# Designing a minibinder against bacteriohemerythrin

The target is a bacteriohemerythrin from Fundidesulfovibrio, a member of a family of helical, non-heme iron proteins. The site is a largely helical surface where leucines and aromatic residues lie among charged side chains.

Target sequence: MPVIQWEERMSVGVYLIDEQHRELVGLINAIDHAVDRGAGRDEVSRYIRRFYDYTTTHFKTEESLMDHATYPEYFTQVREHLDCSLKALEFHRRFVEESDFDLKAFLDYIVAWFINHTVGIDQTLADHLLKRGLQDRMR

Starting binder, 84 residues: MREKKEKKKRKEKRKKKRERRRDDDEFLELLKEFLKDFEYEYKEPKKSNGSHGLKFPISFGEIFRELLDELAKLFFRDDERRRQ

The predicted pose of the binder on its target:
């Protein structure tokens, strides 16, 4: 039972963003698979760290595509990125520190966040980029 | 011999270790509160045609990410003890 399956509604229509979102789906599913197989805590922690590191890379990619002067949702987008990074770090810390930490709660949060973020404000960003690309070609 | 000096010494060592982790937890909670204030301030009505304050809203995300990166270094430190 996969935690996330890639679906067309998750596509925002920008190749780079969609490819990175597919990588994120794979990383989330890797954490879930490791937990289901009873992997050791060090191994699970390494998967969570890989997820965190990749989200950092992905968020920097999206933010590099934004222009605060022309993208109306710039700060809202950054806020959602920071929320995810903060929560992922908090959950990793609790997993490392608490032997009984419910990693399912972490997965539930991250899955819900990913779907809502991708279907929500990432669509707005993608629409902005597509309009900007057409305007840039006319300059 | 009612006084367990060895047990008291271990309690003091665990207390100091717990205080250090409490400082890291307080830093995490401070970042969470900071992010709440960022959303509130950002959703306020549009500013007048004045240009002051532009750097503060723009730089907040970068400053926050730097603080978060520092916290991540503290949390991941044990994982990085194992080098190649």
């Amino acid at each position: 039972m996969p935690v996330i399956q890639w679906e067309e509604r998750m596509s925002v229509g920008v190749y780079l963003i969609d490819e990175q979102h597919r990588e994120l789906v794979g990383l989330i599913n890797a954490i879930d698979h490791a937990v289901d197989r009873g992997a050791g805590r060090d191994e699970v922690s390494r998967y969570i760290r890989r997820f965190y590191d990749y989200t950092t890379t992905h968020f920097k990619t999206e933010e590099s595509l934004m222009d605060h002067a022309t993208y109306p949702e710039y700060f809202t987008q950054v806020r959602e990125h920071l929320d995810c990074s903060l929560k992922a770090l908090e959950f990793h810390r609790r997993f490392v520190e608490e032997s009984d930490f419910d990693l399912k709660a972490f997965l539930d949060y991250i899955v819900a966040w990913f779907i809502n973020h991708t279907v929500g404000i990432d669509q707005t960003l993608a629409d902005h980029l597509l309009k900007r690309g057409l305007q840039d070609r006319m300059r | 011999m009612r006084e367990k000096k060895e047990k008291k010494k271990r309690k003091e060592k665990r207390k100091k270790k717990r205080e250090r982790r409490r400082d890291d937890d307080e830093f995490l909670e401070l970042l969470k509160e900071f992010l709440k204030d960022f959303e509130y301030e950002y959703k306020e009505p549009k500013k007048s045609n004045g240009s002051h304050g532009l750097k503060f809203p723009i730089s907040f995300g970068e400053i926050f990410r730097e603080l978060l990166d520092e916290l991540a270094k503290l949390f991941f430190r044990d994982d990085e003890r194992r080098r190649q």

The binder's first helix runs past target R79, L86, E90 and R93, while its second covers target L82, L89 and Y52. Both reach target F75. All structures are computer models, and every binding outcome is a prediction drawn from them. Each variant is made from, and compared with, the best design so far, initially the starting binder. Changes always refer to binder residues.

## The ends of the two helices

L28E/F76Y/D79G is predicted to weaken binding greatly, and no reliable complex emerges. In the starting design, binder L28 lies against target E90, binder F76 rests among target R49, Y52, L89 and H92, and binder D79 hydrogen-bonds to target S45. A glutamate near E90 could be repelled, and glycine cannot make the side-chain hydrogen bond, but the effects cannot be separated.

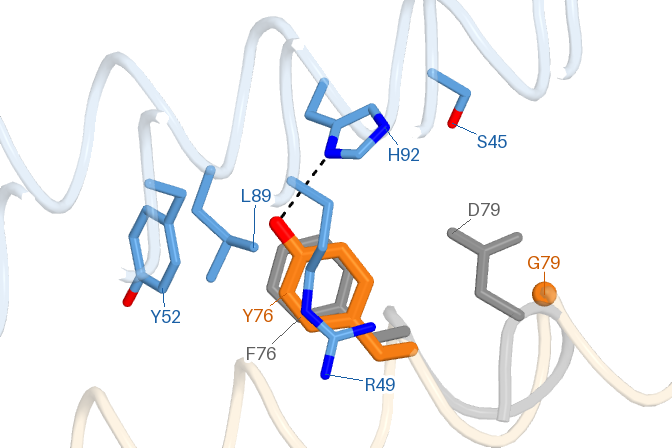
F76Y and D79G near target S45, R49, Y52, L89 and H92, with old side chains in gray, new ones in orange and target residues in blue. The close-ups each come from a single predicted structure, whose polar contacts are dashed; the text follows the consensus of the predictions, so the two can differ.

E39N is expected to leave binding essentially unchanged and is not kept. The first-helix glutamate forms a salt bridge with target R79, whereas the neutral asparagine simply rests against it. Binder R82 also gains contact with target V96. The salt bridge appears dispensable, perhaps because water competes for such charges.

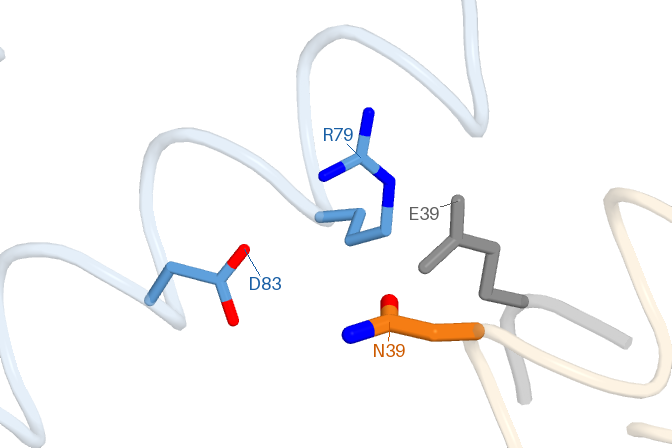
E39N beside target R79 and D83.

With F75H alone, the design is expected to be a much weaker binder. Binder F75, late in the second helix, lies against target L89 and R93, and the variant has no dependable pose. Histidine keeps a ring but is smaller and more polar, which probably suits the leucine surface poorly.

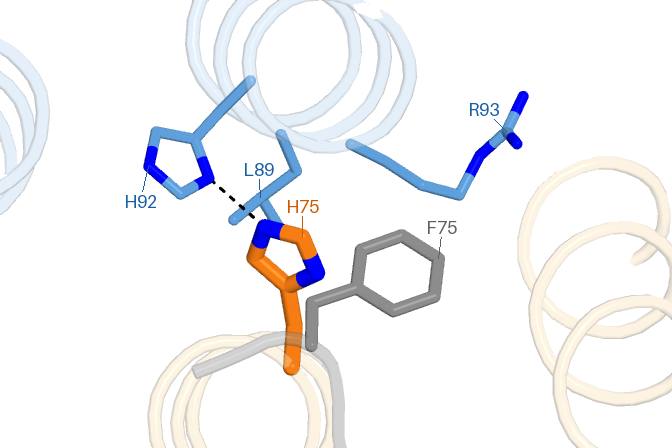
F75H near target L89, H92 and R93.

## The hydrophobic face and its borders

L35A/F38Y/F75I is predicted to weaken binding sharply, leaving the pose uncertain. Binder L35 normally fits among target R79, L82, D83 and L86, which alanine is probably too short to span. The variant also adds a hydroxyl to binder F38, beside target F75 and R79, and removes the binder's ring from target L89. Any of these could contribute.

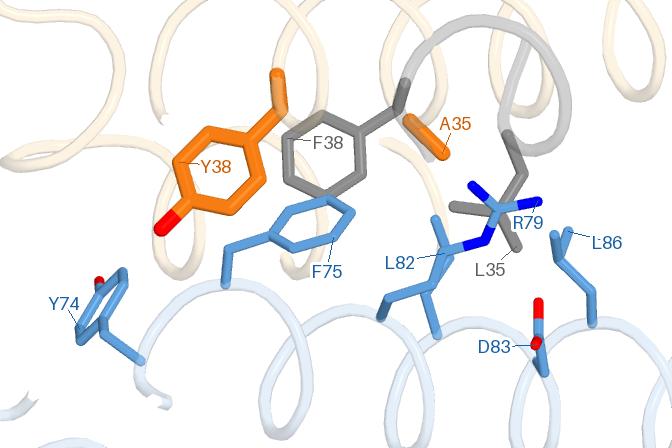
L35A and F38Y with target F75, R79, L82, D83 and L86.

A much weaker binder is also expected from F64Q/F75S/F76Y, which yields no trustworthy complex. The original phenylalanines cover target L82 and L86 from position 64, and target L89 from positions 75 and 76. Each replacement is more polar, so together they plausibly erode the second helix's hydrophobic face.

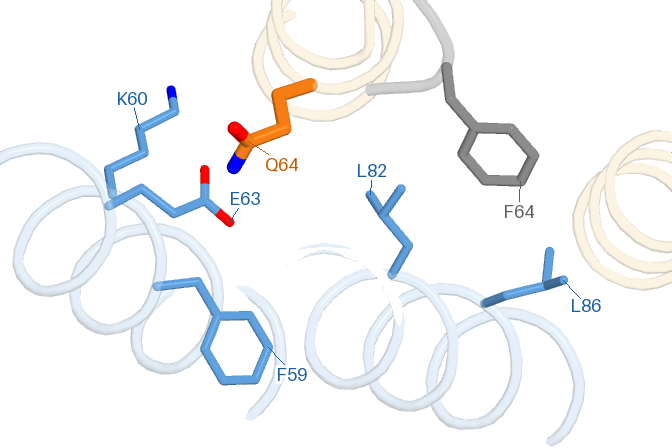
F64Q, overlaid on the earlier design's pose, near target E63, L82 and L86.

A72M is predicted to weaken binding. Methionine touches the same target residues as alanine, Y52 and L89, but binder F76 loses its contact with Y52. The longer side chain may crowd a space that a methyl group already fills.

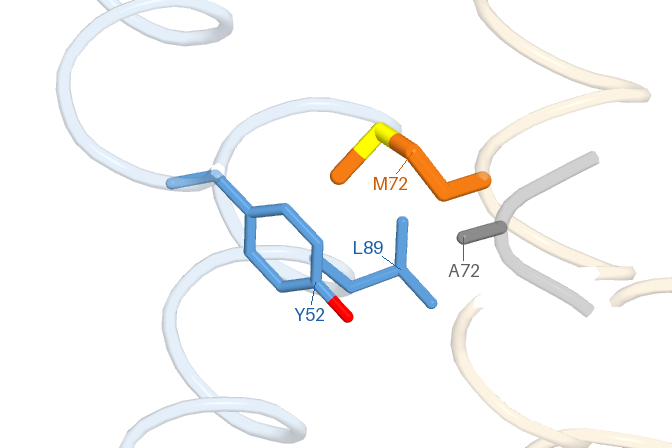
A72M against target Y52 and L89.

The D25K/L68I/F75A variant is expected to be a weaker binder. Binder K25 still touches target R93, but the aspartate's salt bridge is gone, and binder A75 only grazes target L89 and H92. Binder I68 keeps the leucine's contact with target L86 and adds L82 and S85, while binder K32 loses L86. The complex remains well defined, so a ring at position 75 is not strictly required for docking.

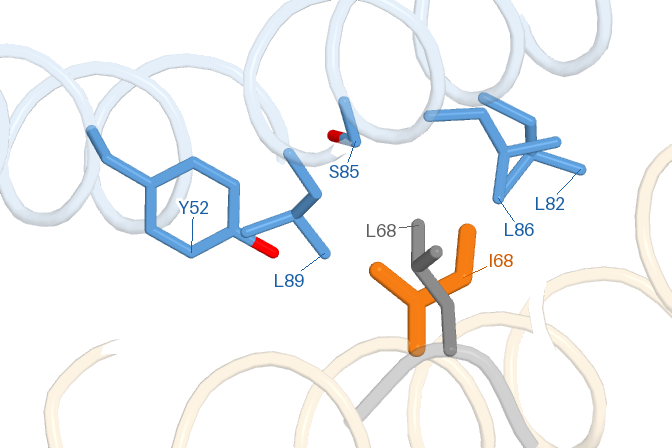
L68I among target L82, S85, L86 and L89.

L28I is predicted to weaken binding. Both isomers lie against target E90, and binder D24 even gains a salt bridge with target R93, so the contacts do not explain the result. Isoleucine's branch near the backbone may suit this helix position less well.

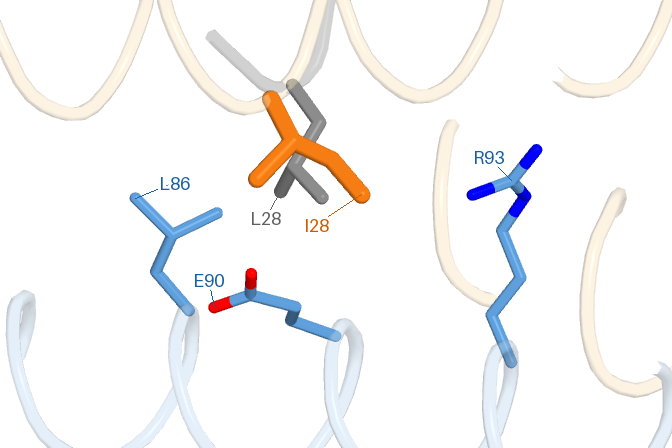
L28I near target L86, E90 and R93.

For L35D/R65E/A72M, the prediction is much weaker binding, with no settled pose. Aspartate at 35 brings a negative charge to a leucine's place beside target L82, D83 and L86. Glutamate at 65 turns a salt bridge with target E63 into a likely repulsion. Both are plausible liabilities, added to a methionine that was unfavorable alone.

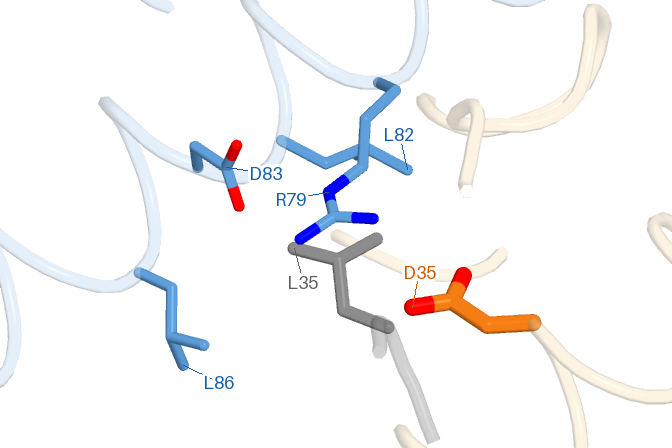
L35D, superimposed on the earlier design's pose, with target R79, L82, D83 and L86.

K32V/G61Y/F75E is expected to be a far weaker binder, and its placement is unreliable. Valine cannot reproduce binder K32's salt bridge with target E90, and tyrosine adds bulk where binder G61 just brushes target V78. Glutamate at 75 could in principle pair with target R93, but it also puts a charge beside target L89. No one change can be blamed.

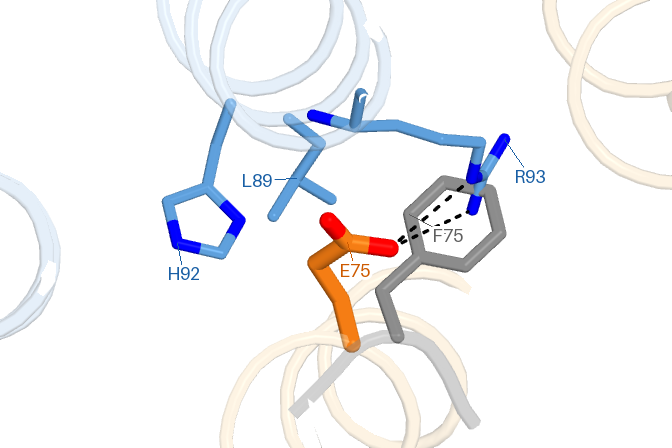
F75E near target L89, H92 and R93.

## The middle of the second helix and its neighbors

L68G alone is predicted to weaken binding severely, and no convincing complex forms. Binder L68 rests on target L86. Glycine removes that nonpolar surface and tends to destabilize helices, so both packing and fold may suffer.

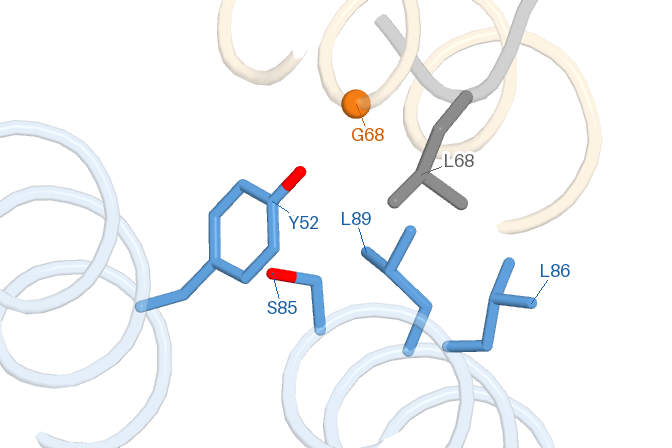
L68G near target Y52, S85, L86 and L89.

F64L is expected to give a weaker binder. Phenylalanine spans target L82 and L86, while leucine reaches only L82. A backbone hydrogen bond between binder L35 and target R79 also disappears. Hydrophobicity alone seems insufficient at 64, where the ring's size and shape probably matter.

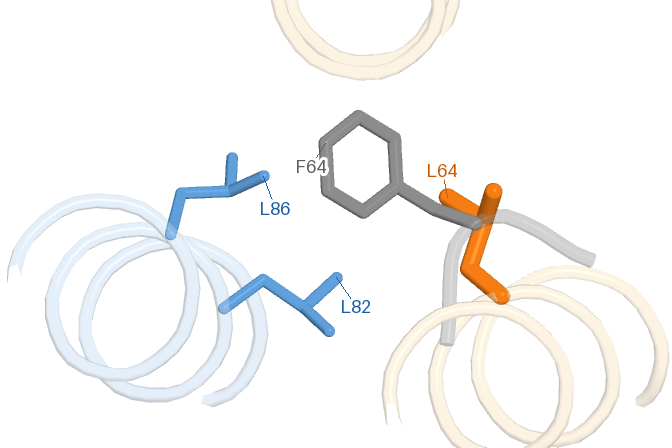
F64L beside target L82 and L86.

R21K/F64Y/L68F is predicted to weaken binding greatly and has no reliable pose. Lysine retains the charge that binder R21 uses to pair with target E97. The other changes add a hydroxyl and a larger ring around target L82 and L86, which may overfill that region, although neither is tested alone.

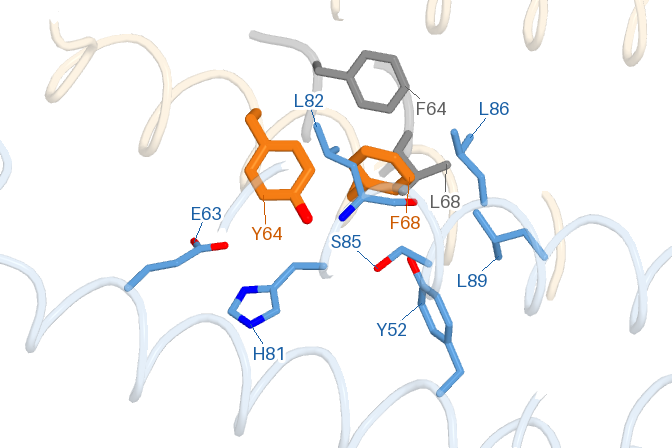
L68F and F64Y near target H81, L82, S85, L86 and L89.

The F64E/R65Q/L68Q variant is likewise expected to be a much weaker binder, with an unresolved position on the target. Charged and polar groups replace the binder's nonpolar cover over target L82 and L86, and position 65 loses the charge that pairs with target E63. Burying such groups against leucines is probably costly.

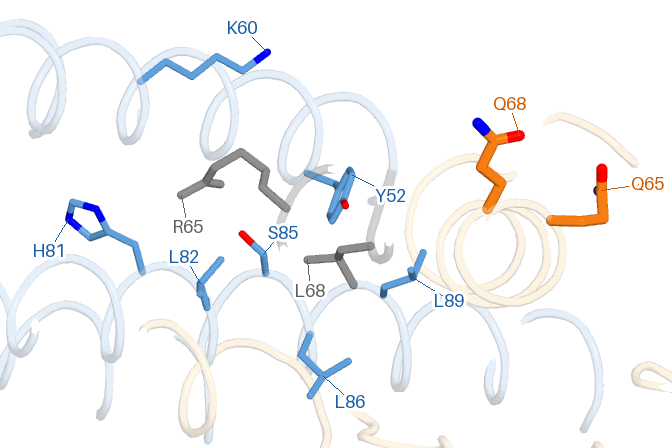
L68Q and R65Q, laid over the earlier design's pose, near target K60, L82, S85 and L86.

## The flanks of the site

L28F/Y42F/L71I is predicted to weaken binding. Binder F28 extends the leucine's contact with target E90 to L86, L89 and R93, and binder F42 stays on target F75. However, binder I71 only skims target L89, where the leucine sat firmly, and binder F75 loses L89 too. The larger ring at 28 may displace these neighbors, though the changes are not isolated.

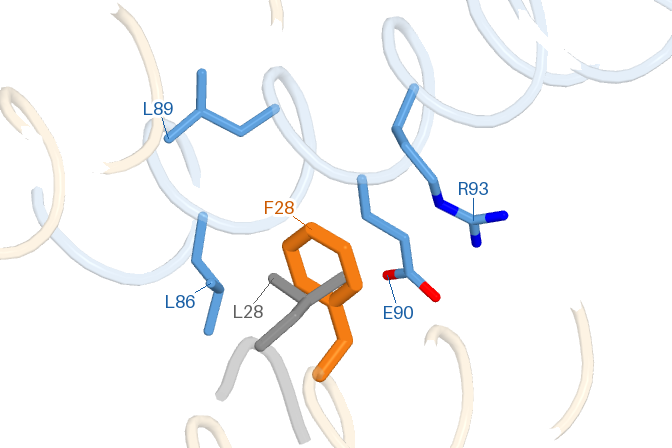
L28F with target L86, L89, E90 and R93.

P57L is predicted to strengthen binding and becomes the best design so far. Leucine, like proline, sits on target F75 near the start of the second helix, but it offers a longer, more adaptable nonpolar side chain. Binder F38 gains contact with target V78, and binder Y42 with target T76 and R79, suggesting that this end of the interface settles more closely. The backbone hydrogen bond from binder L35 to target R79 is lost, so that bond appears nonessential.

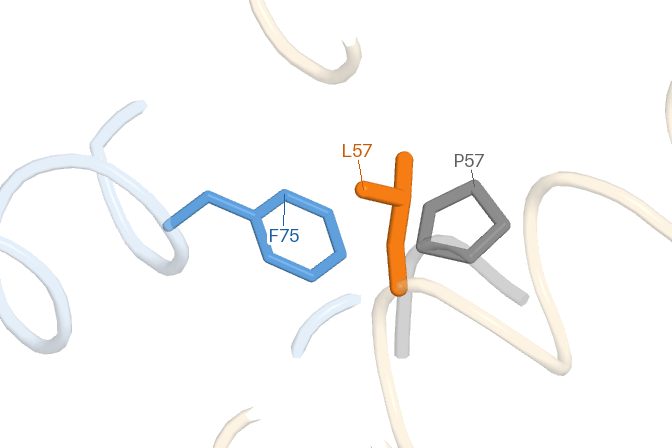
P57L against target F75.

Added to the P57L design, E29K/E39N/K55E is expected to make a much weaker binder. Binder K29 removes a like-charge pairing with target E90 but finds no steady partner, and position 55 has none before or after. Binder N39 trades the salt bridge with target R79 for a hydrogen bond. Binder L35 and Y42 lose their packing on R79, and binder F38 loses target V78. Since E39N made little difference earlier, the charge reversals may act indirectly, but the cause is unclear.

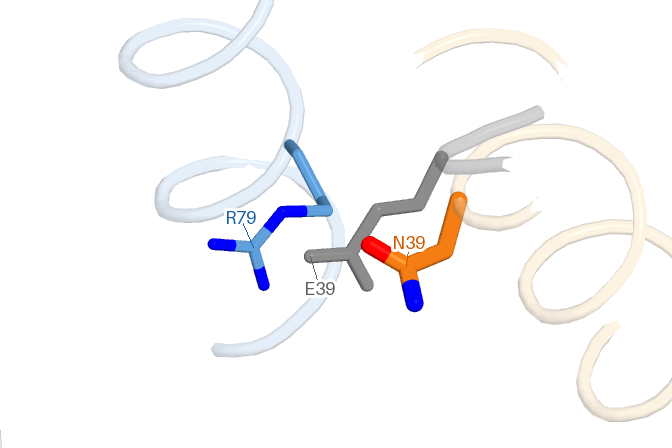
E39N beside target R79.

D24E/E39Q/G61P, also built on P57L, is predicted to strengthen binding, and all three changes are carried forward. Binder D24 scarcely reaches target R93, whereas the longer glutamate lies against it and forms a salt bridge. Binder Q39 hydrogen-bonds to target R79 in place of the salt bridge, and binder P61 packs against target V78, which glycine only grazed. Binder L54 and I58 lose contact with target F75. Better reach and a stiffer backbone could each help, but the credit belongs to the set.

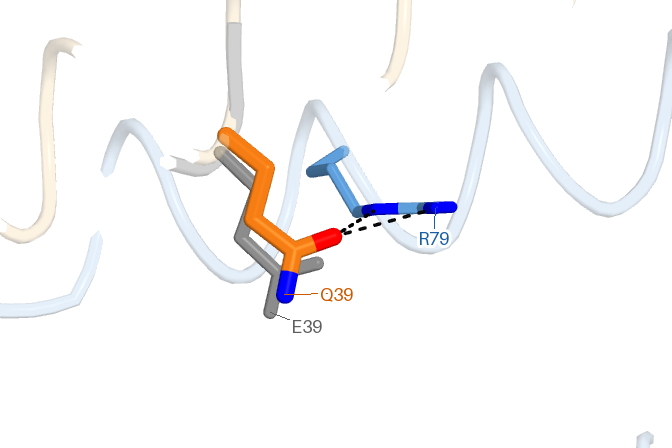
E39Q beside target R79.

On this new background, K32T is predicted to weaken binding and is not kept. Lysine lays its hydrocarbon stem on target L86 and pairs its charge with target E90. The short, neutral threonine hardly touches L86 and forms no salt bridge. Binder L35 regains its backbone hydrogen bond and binder E29 no longer sits close to E90, but these apparently do not compensate.

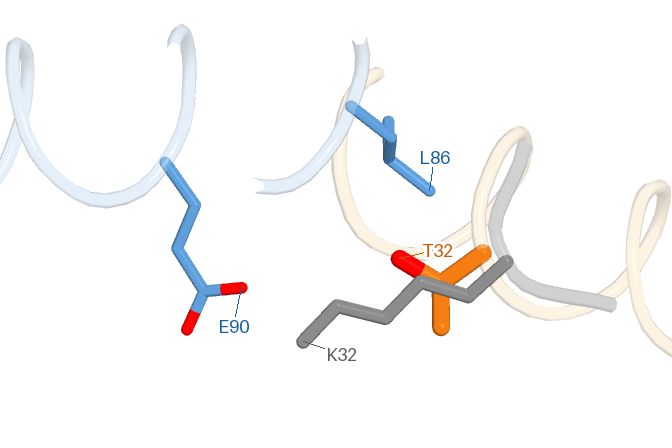
K32T near target L86 and E90.

## The complete interface

The best design overall carries D24E/E39Q/P57L/G61P. It is expected to be a much stronger binder than the starting design, and its interface is modeled with confidence.

Final sequence: MREKKEKKKRKEKRKKKRERRRDEDEFLELLKEFLKDFQYEYKEPKKSNGSHGLKFLISFPEIFRELLDELAKLFFRDDERRRQ

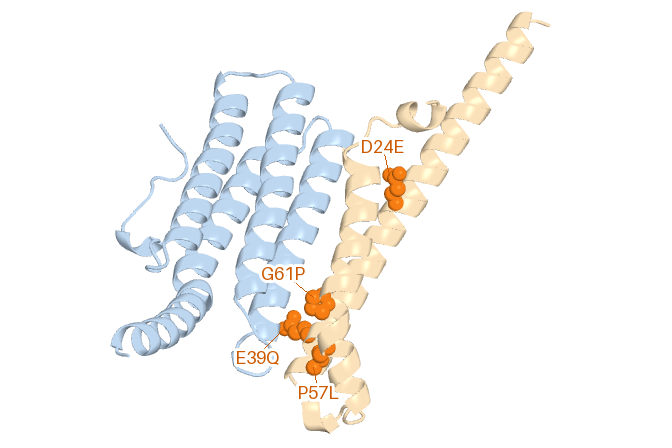
The final complex, with the target in pale blue, the binder in pale orange and side chains that differ from the start as orange spheres.

The predictions favor a closely fitted nonpolar face over target L82, L86 and L89. Single changes support phenylalanine at binder positions 64 and 75, leucine at 28 and 68, and a small alanine at 72. Binder L35 and F76 also make broad contacts, although they were changed only in combination. At the end of the site near target F75, leucine is preferred to proline at binder position 57.

Around this face, the models favor side chains long enough to reach charged partners. Binder K32 serves both target L86 and E90. Binder E24, paired with target R93, and Q39, hydrogen-bonded to target R79, are favored as a set with P61 on target V78. Binder R21, D25 and R65 retain salt bridges with target E97, R93 and E63, respectively, though none was tested alone.

The predictions argue against polar or charged groups on the leucine patch, glycine at binder position 68, extra bulk at 72 and a short side chain at 32. Even conservative hydrophobic swaps can weaken predicted binding, and new contacts appear to help little when they disturb the packing over target L86 and L89.